Reading a nanobody interface with a Flavobacterium lipocalin

The target, a lipocalin family protein from Flavobacterium: MIPLESKWDLVKVGTVVDGVENLTDPPQNASGCRKDYLDLKLDNTATMGDYDSTISACALTETKGIYSRSHNDLTISISGTTQVSDIMNLTNKELKLKNKATGVISVYSR

The starting nanobody: EVQLVESGGGVVQPGGSLRLSCVASRIIRRLYVVAWYRQTPGNQRDWLATITYNGATDYADSVKGRFTVSRDNAKNTVYLQMNSLRPEDTALYYCRDLYYDYWGQGTLVTVSS

The predicted pose of the binder on its target:
């Protein structure tokens, strides 16, 4: 069983346009800051990390909540907002999610 | 904590044009994948258009050819250019960041004689 629990660095974001995935690197990845991340812990806590590319220290803002998994559905609840994603791919190196409500595709690496 | 702010709504005659803007309330938050919606009283919000960070776009059939979504990443701003406006385009217009799932408060567009 490939573990879901990990700190996952965000490497691509996009959506499907005319049947084809249109994914790009997040702007933070090019700014010299560390990558934004999704940290899924064994105790079912979830943390989203966002590095501020507008300051030289790349200040980190974390927002915390919980997650659960049912088969290929990943539910994340942070700051009163719940999002359900399809786990489109999970390997030792990659987590690929598609938000069921918005269609946004997010690709993470570890 | 981060909110989207729509602007550019107003009253316009049929056949007129408006440009709406959408910006994050905090300049530090990048807009990744943004969509425009509209809502009439008593109805659900209707999806209109989506734009990705690199400018790929998709449109609802009801607005294709009349509305154009665009972005200026240097200004962290997304636009909705609305041309050939009709009375049925009267609605509250919202932008939505699809990655963080944030909504704006909306800007009102009224198309009337």
């Amino acid at each position: 069983m490939i573990p879901l629990e990990s700190k996952w660095d965000l490497v691509k974001v996009g959506t499907v346009v005319d049947g084809v995935e249109n994914l790009t690197d997040p702007p933070q990845n090019a700014s010299g800051c560390r990558k934004d991340y999704l940290d899924l812990k064994l105790d079912n806590t979830a943390t989203m990390g966002d590095y501020d590319s507008t300051i030289s220290a790349c200040a980190l803002t974390e927002t915390k909540g919980i997650y659960s998994r049912s088969h290929n559905d990943l539910t994340i609840s942070i700051s009163g907002t719940t999002q359900v994603s399809d786990i489109m791919n999970l390997t030792n190196k990659e987590l690929k999610l598609k938000n069921k409500a918005t269609g946004v595709i997010s690709v993470y690496s570890r | 904590e981060v909110q989207l702010v729509e602007s550019g709504g107003g009253v316009v005659q049929p056949g007129g044009s408006l440009r709406l803007s959408c910006v994050a309330s905090r300049i530090i938050r990048r807009l990744y994948v943004v969509a425009w919606y509209r809502q009439t009283p008593g109805n659900q919000r209707d999806w209109l258009a989506t734009i990705t960070y690199n400018g790929a776009t998709d449109y609802a059939d009801s607005v294709k050819g009349r509305f154009t979504v665009s972005r200026d990443n240097a200004k962290n701003t997304v636009y909705l250019q609305m041309n050939s406006l009709r009375p049925e385009d009267t609605a509250l217009y919202y932008c939505r960041d699809l990655y963080y799932d944030y909504w704006g408060q909306g800007t009102l567009v009224t198309v009337s004689s």

The site spans several target strands and their loops. It offers nonpolar side chains (Leu10, Val13, Met48, Val104), a proline pair (Pro26, Pro27), acids (Asp36, Asp50, Asp52) and amides (Asn22, Gln83, Asn99). All three binder CDRs reach it. Numbering is sequential along each chain, not by an antibody scheme, and mutations are always in the binder. Every structure and binding outcome here is computed, not measured.

Problem: The first step makes T52V in CDR2 and Y99R in CDR3. How does it compare with the start?

Solution: It is a predicted loss. Val52 cannot keep threonine's hydrogen bond to target Asn22. Arg99 still bonds to target Tyr108 and meets Leu10 and Val13, but loses Met48. A charge may sit poorly on this greasy patch, though either mutation could be responsible.

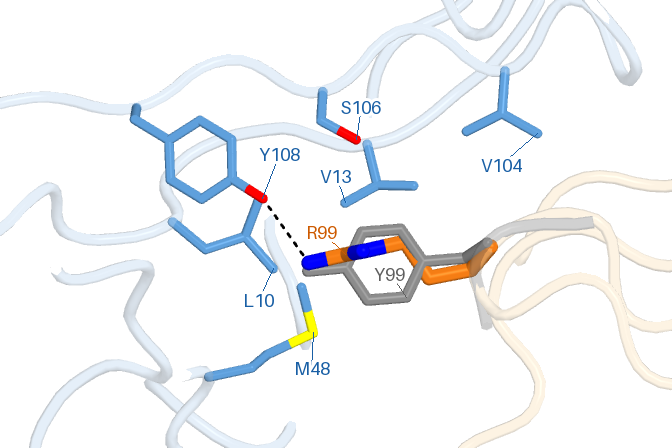
Y99R near target Leu10, Val13, Met48 and Tyr108, with the old side chain gray, the new one orange and target residues blue. In every panel, a dashed line is a polar contact in that particular model; the discussion ignores those that don't recur across predictions.

Problem: What does Y100K, in CDR3, do to the starting design?

Solution: It brings a predicted gain and becomes the running best. Tyr100 only grazes target Asp36, Asp50 and Gln83, whereas lysine forms a salt bridge with Asp50. That pairing apparently outweighs the hydrogen bond lost between binder Tyr32 and target Gln28.

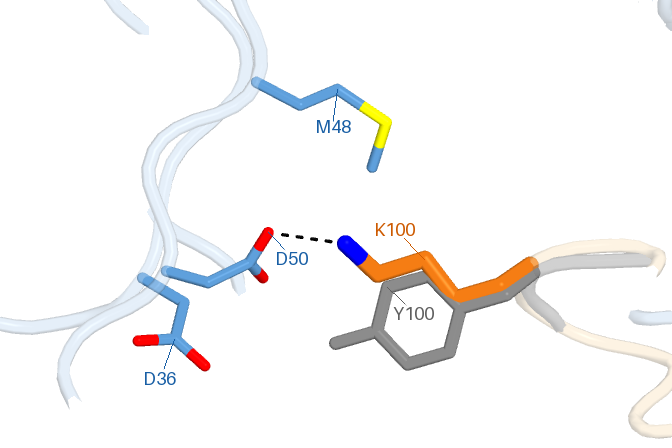
Y100K beside target Asp36, Met48 and Asp50.

Problem: With Lys100 in place, what about T52V together with Y99F?

Solution: The pair scores above the running best, and both are carried forward. Phe99 gives up the hydrogen bond to target Tyr108 but keeps Leu10, Val13, Met48 and a backbone bond to Gln83. Val52 trades its bond to target Asn22 for contact with Thr24, and binder Arg26 and Arg29 gain salt bridges to target Asp52. Since T52V also appears in the first step, the patch probably prefers phenylalanine to arginine, although the backgrounds differ.

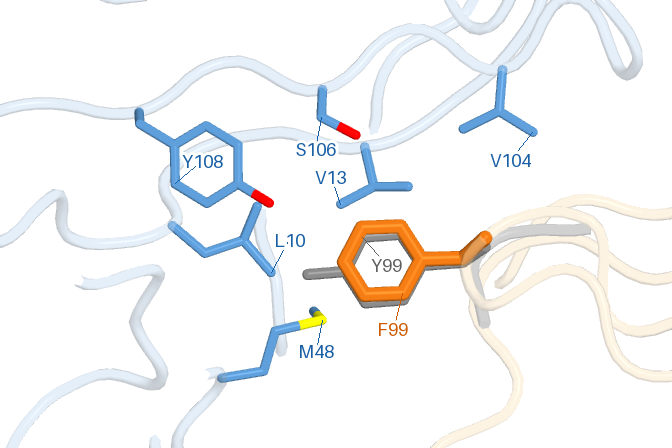
Y99F among target Leu10, Val13, Met48 and Tyr108.

Problem: Next come T57A in CDR2 and D101E in CDR3. Which way does the prediction move?

Solution: This design is predicted to bind more tightly and becomes the running best. Binder position 57 hardly reaches target Val17 either way. Asp101 merely rests against target Gln83, while the longer glutamate hydrogen-bonds to Gln83 and Asn99 and touches Thr102. Extra reach is a plausible explanation, but this step does not isolate it.

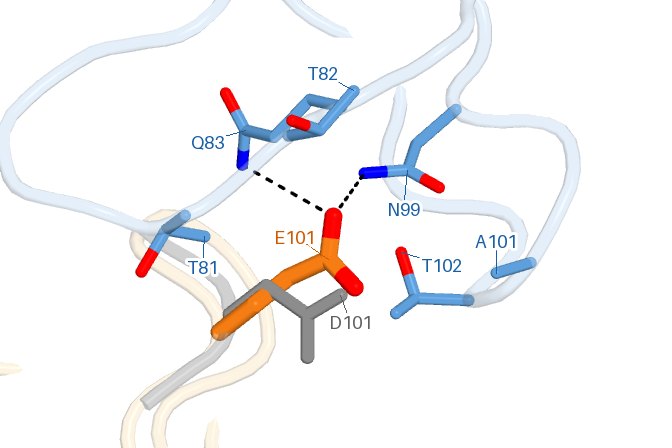
D101E near target Gln83, Asn99 and Thr102.

Problem: How do R26I and Y32W, both in CDR1, fare?

Solution: They score below the running best. Ile26 forfeits the salt bridge to target Asp52. Trp32 keeps target Val13 and Pro26 but loses Leu10 and tyrosine's hydrogen bond to Asp36. Either change could account for the drop.

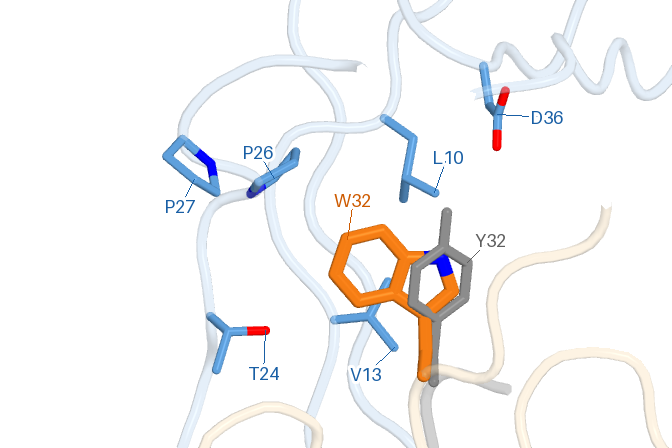
Y32W near target Leu10, Val13, Pro26 and Asp36.

Problem: What follows from R96K and F99L in CDR3?

Solution: A large predicted loss follows. Arginine and lysine at 96 both just skim target Thr102. Leu99 retains target Val13 and the backbone bond to Gln83 but lets go of Leu10, as does binder Tyr32. Leucine may be too small to cover the patch.

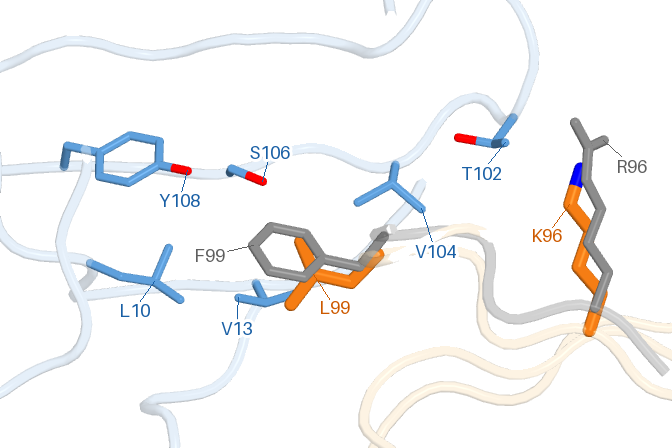
F99L and R96K with target Leu10, Val13 and Thr102.

Problem: Suppose CDR1 takes Y32N and V33H. What happens?

Solution: The design scores far below the running best. Previously Tyr32 lay against target Leu10, Val13 and Pro26, and Val33 against Gly14 and Val104. Now the binder cannot be placed reliably, so there are no new contacts to interpret. Two polar groups may suit this largely nonpolar surface badly.

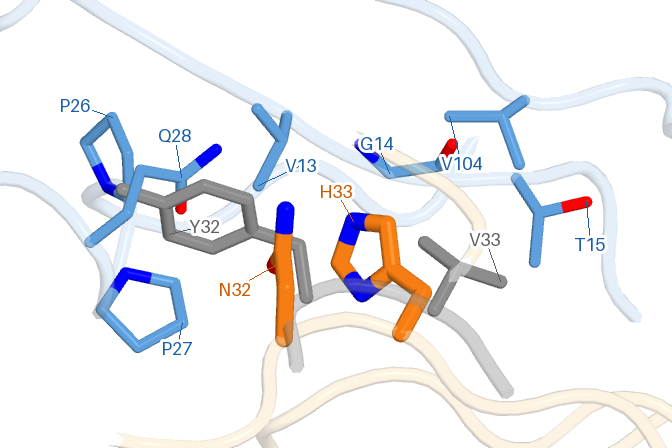
Y32N and V33H with target Val13, Gly14, Pro26 and Val104.

Problem: Where do R30T in CDR1 and K100L in CDR3 leave the design?

Solution: It scores about level, and the running best stays. Thr30 still touches target Pro27 but loses arginine's hydrogen bonds to Pro27, Asn29 and Ser53. Leu100 keeps target Met48 without the Asp50 salt bridge. New contacts from binder Tyr32 to target Pro27 and binder Tyr53 to target Thr24 may compensate, so the bridge does not look indispensable.

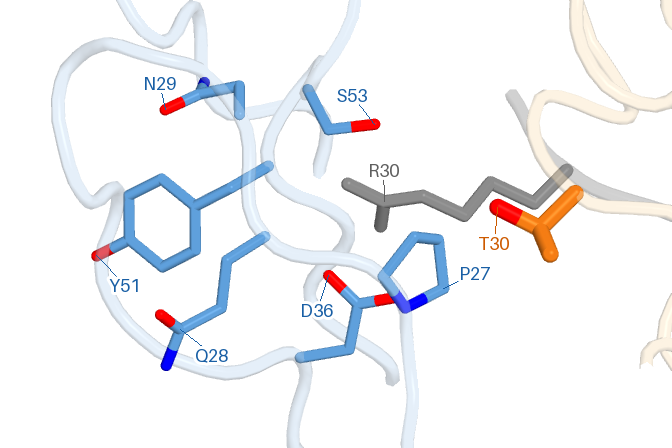
R30T near target Pro27, Asn29 and Ser53.

Problem: What is the effect of T50Y and A56T in CDR2?

Solution: The binder is predicted to bind far more weakly. Both original residues have only glancing contact. Tyr50 now lies against target Thr15 and Val17 and bonds to the Val16 backbone, while Thr56 bonds to target Asn22 and binder Asn54 loses its bond there. These mostly added contacts do not explain the loss.

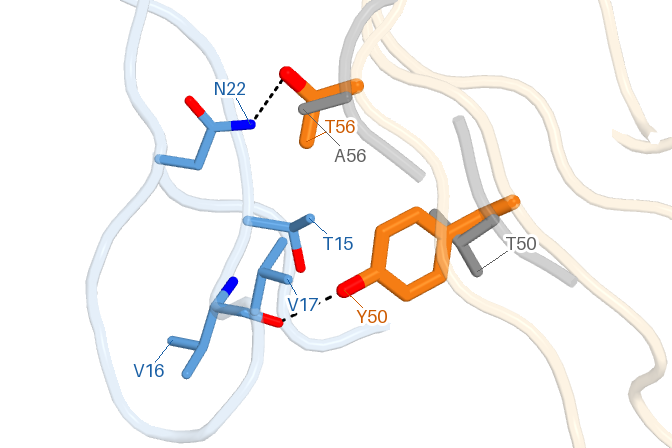
T50Y and A56T along target Thr15, Val16, Val17 and Asn22.

Problem: What does Y32P do on its own?

Solution: The prediction is essentially unchanged, so the running best keeps Tyr32. Proline retains target Val13 and meets Pro27 and Gln28 instead of Leu10, Pro26 and Asp36. Binder Arg30 also loses its hydrogen bonds. Neither an aromatic ring at 32 nor its bond to target Asp36 appears essential.

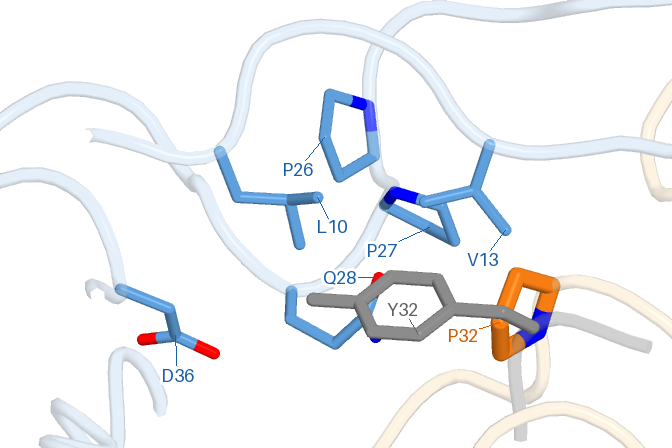
Y32P near target Val13, Pro26, Pro27 and Gln28.

Problem: How does A57L with E101G compare?

Solution: It is a predicted loss. Leu57 is as marginal to target Val17 as alanine is. Gly101 has no side chain, so the hydrogen bonds to target Gln83 and Asn99 and the contact with Thr102 disappear. That is the likelier cause, perhaps together with a floppier loop.

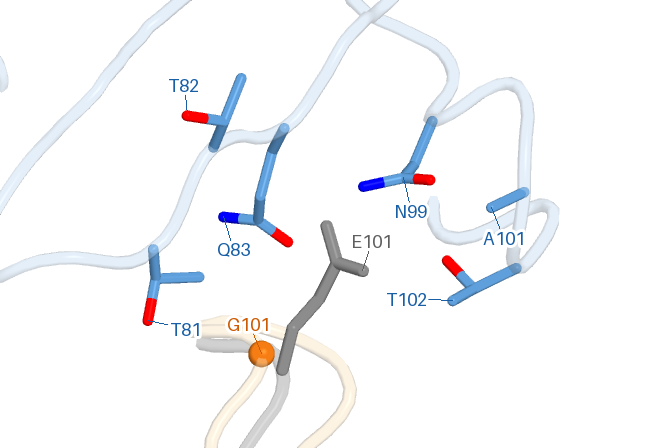
E101G near target Thr81, Gln83, Asn99 and Thr102.

Problem: Now take Y32F and F99V. What is the result?

Solution: The pair scores below the running best. Phe32 lies against target Val13, Pro26 and Pro27 but lacks Leu10 and the Asp36 bond. Val99 only brushes the target, losing Leu10 and the backbone bond to Gln83. Because proline is tolerated at 32, suspicion falls more on the shrunken residue 99.

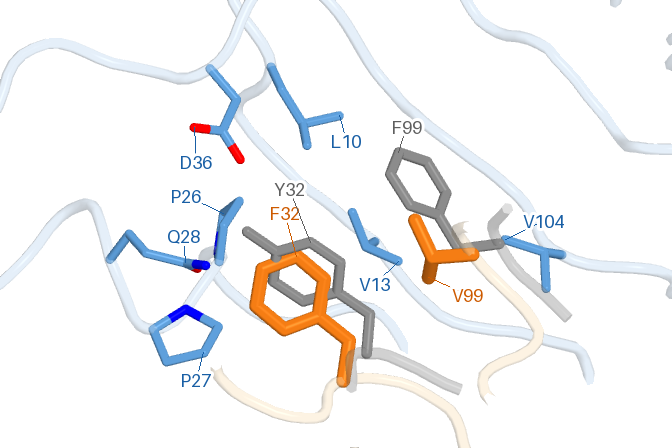
Y32F and F99V with target Leu10, Val13, Pro26 and Asp36.

Problem: What if R96K is paired with Y102T in CDR3?

Solution: There is no clear predicted change, and neither is kept. Lys96 stays at the fringe of target Thr102, and binder position 102 has no lasting contact in either form. With R96K tolerated here, F99L becomes the probable source of the sixth step's large loss.

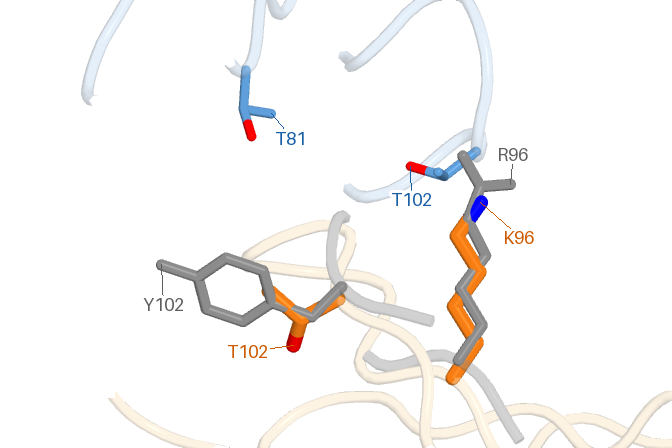
R96K and Y102T with target Thr81 and Thr102.

Problem: How do L98E and E101Q, which move a negative charge along CDR3, perform?

Solution: The design is predicted to bind more weakly. Glu98 keeps target Thr102 but loses leucine's contact with Val104. Gln101 still touches target Gln83 and Thr102, yet makes neither of glutamate's hydrogen bonds. Binder Phe99 also loses its backbone bond to target Gln83. The blame cannot be divided.

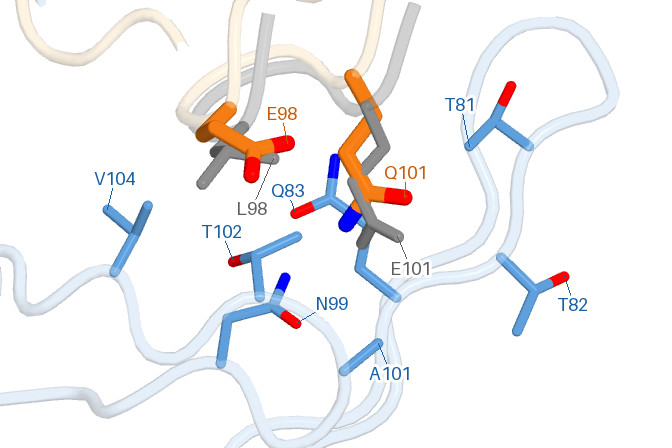
E101Q and L98E near target Gln83, Asn99, Thr102 and Val104.

Problem: And L98E combined with F99L?

Solution: The predicted loss is large. Glu98 touches both target Thr102 and Val104, but puts a charge where leucine offered a nonpolar surface. Leu99 holds only target Val13, and binder Lys100 loses its salt bridge to target Asp50. The central CDR3 contacts seem to loosen together.

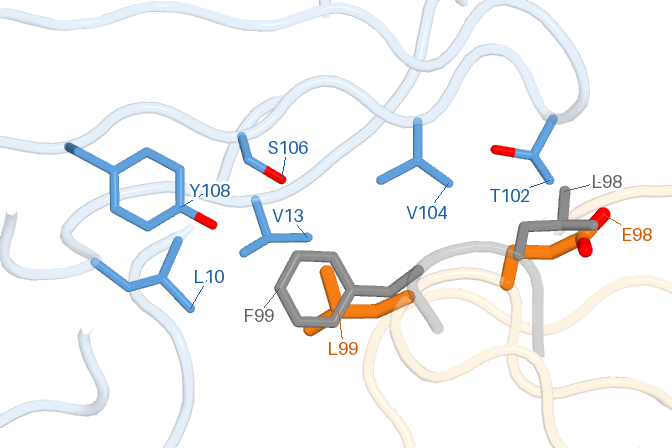
F99L and L98E with target Leu10, Val13, Thr102 and Val104.

Problem: What about the opposite charge, L98K, with F99L?

Solution: This too scores far below the running best. Lys98 bonds to the backbone of target Thr102 but leaves Val104, and Leu99 again misses target Leu10. Every design carrying F99L shows a large predicted loss, so lysine's own effect is uncertain.

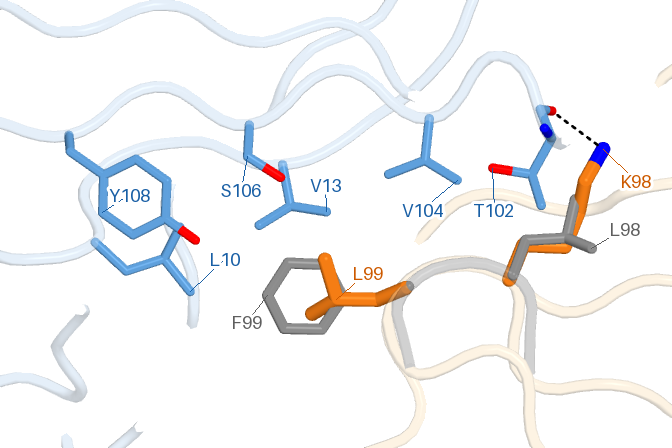
F99L and L98K with target Leu10, Val13, Thr102 and Val104.

The overall best comes from the fourth step and carries T52V, T57A, Y99F, Y100K and D101E. It scores far above the start, with a confidently predicted interface: EVQLVESGGGVVQPGGSLRLSCVASRIIRRLYVVAWYRQTPGNQRDWLATIVYNGAADYADSVKGRFTVSRDNAKNTVYLQMNSLRPEDTALYYCRDLFKEYWGQGTLVTVSS

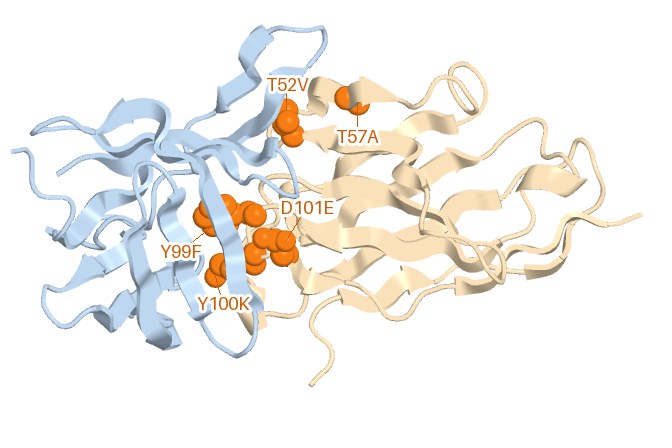
The whole final complex, with the target pale blue, the binder pale orange and side chains that differ from the start as orange spheres.

What, then, does this target want? The predictions favor a CDR3 with nonpolar Leu98 against target Thr102 and Val104, and aromatic Phe99 over target Leu10 and Val13. Lysine beats tyrosine at 100, beside target Asp50, though a design with leucine holds level. Glutamate at 101 is favored for reaching target Gln83 and Asn99.

In CDR1, the favored design sets Arg26 and Arg29 against target Asp52, Val33 against target Gly14 and Val104, and tyrosine at 32, where proline also serves. Binder positions 96 and 102 look permissive.

The predictions discourage a smaller aliphatic residue or arginine at 99, charge at 98, glycine or glutamine at 101, polar replacements at 32 and 33 together, and added bulk at 50 and 56 together. These warnings all rest on paired mutations, and the best supported is against leucine at 99.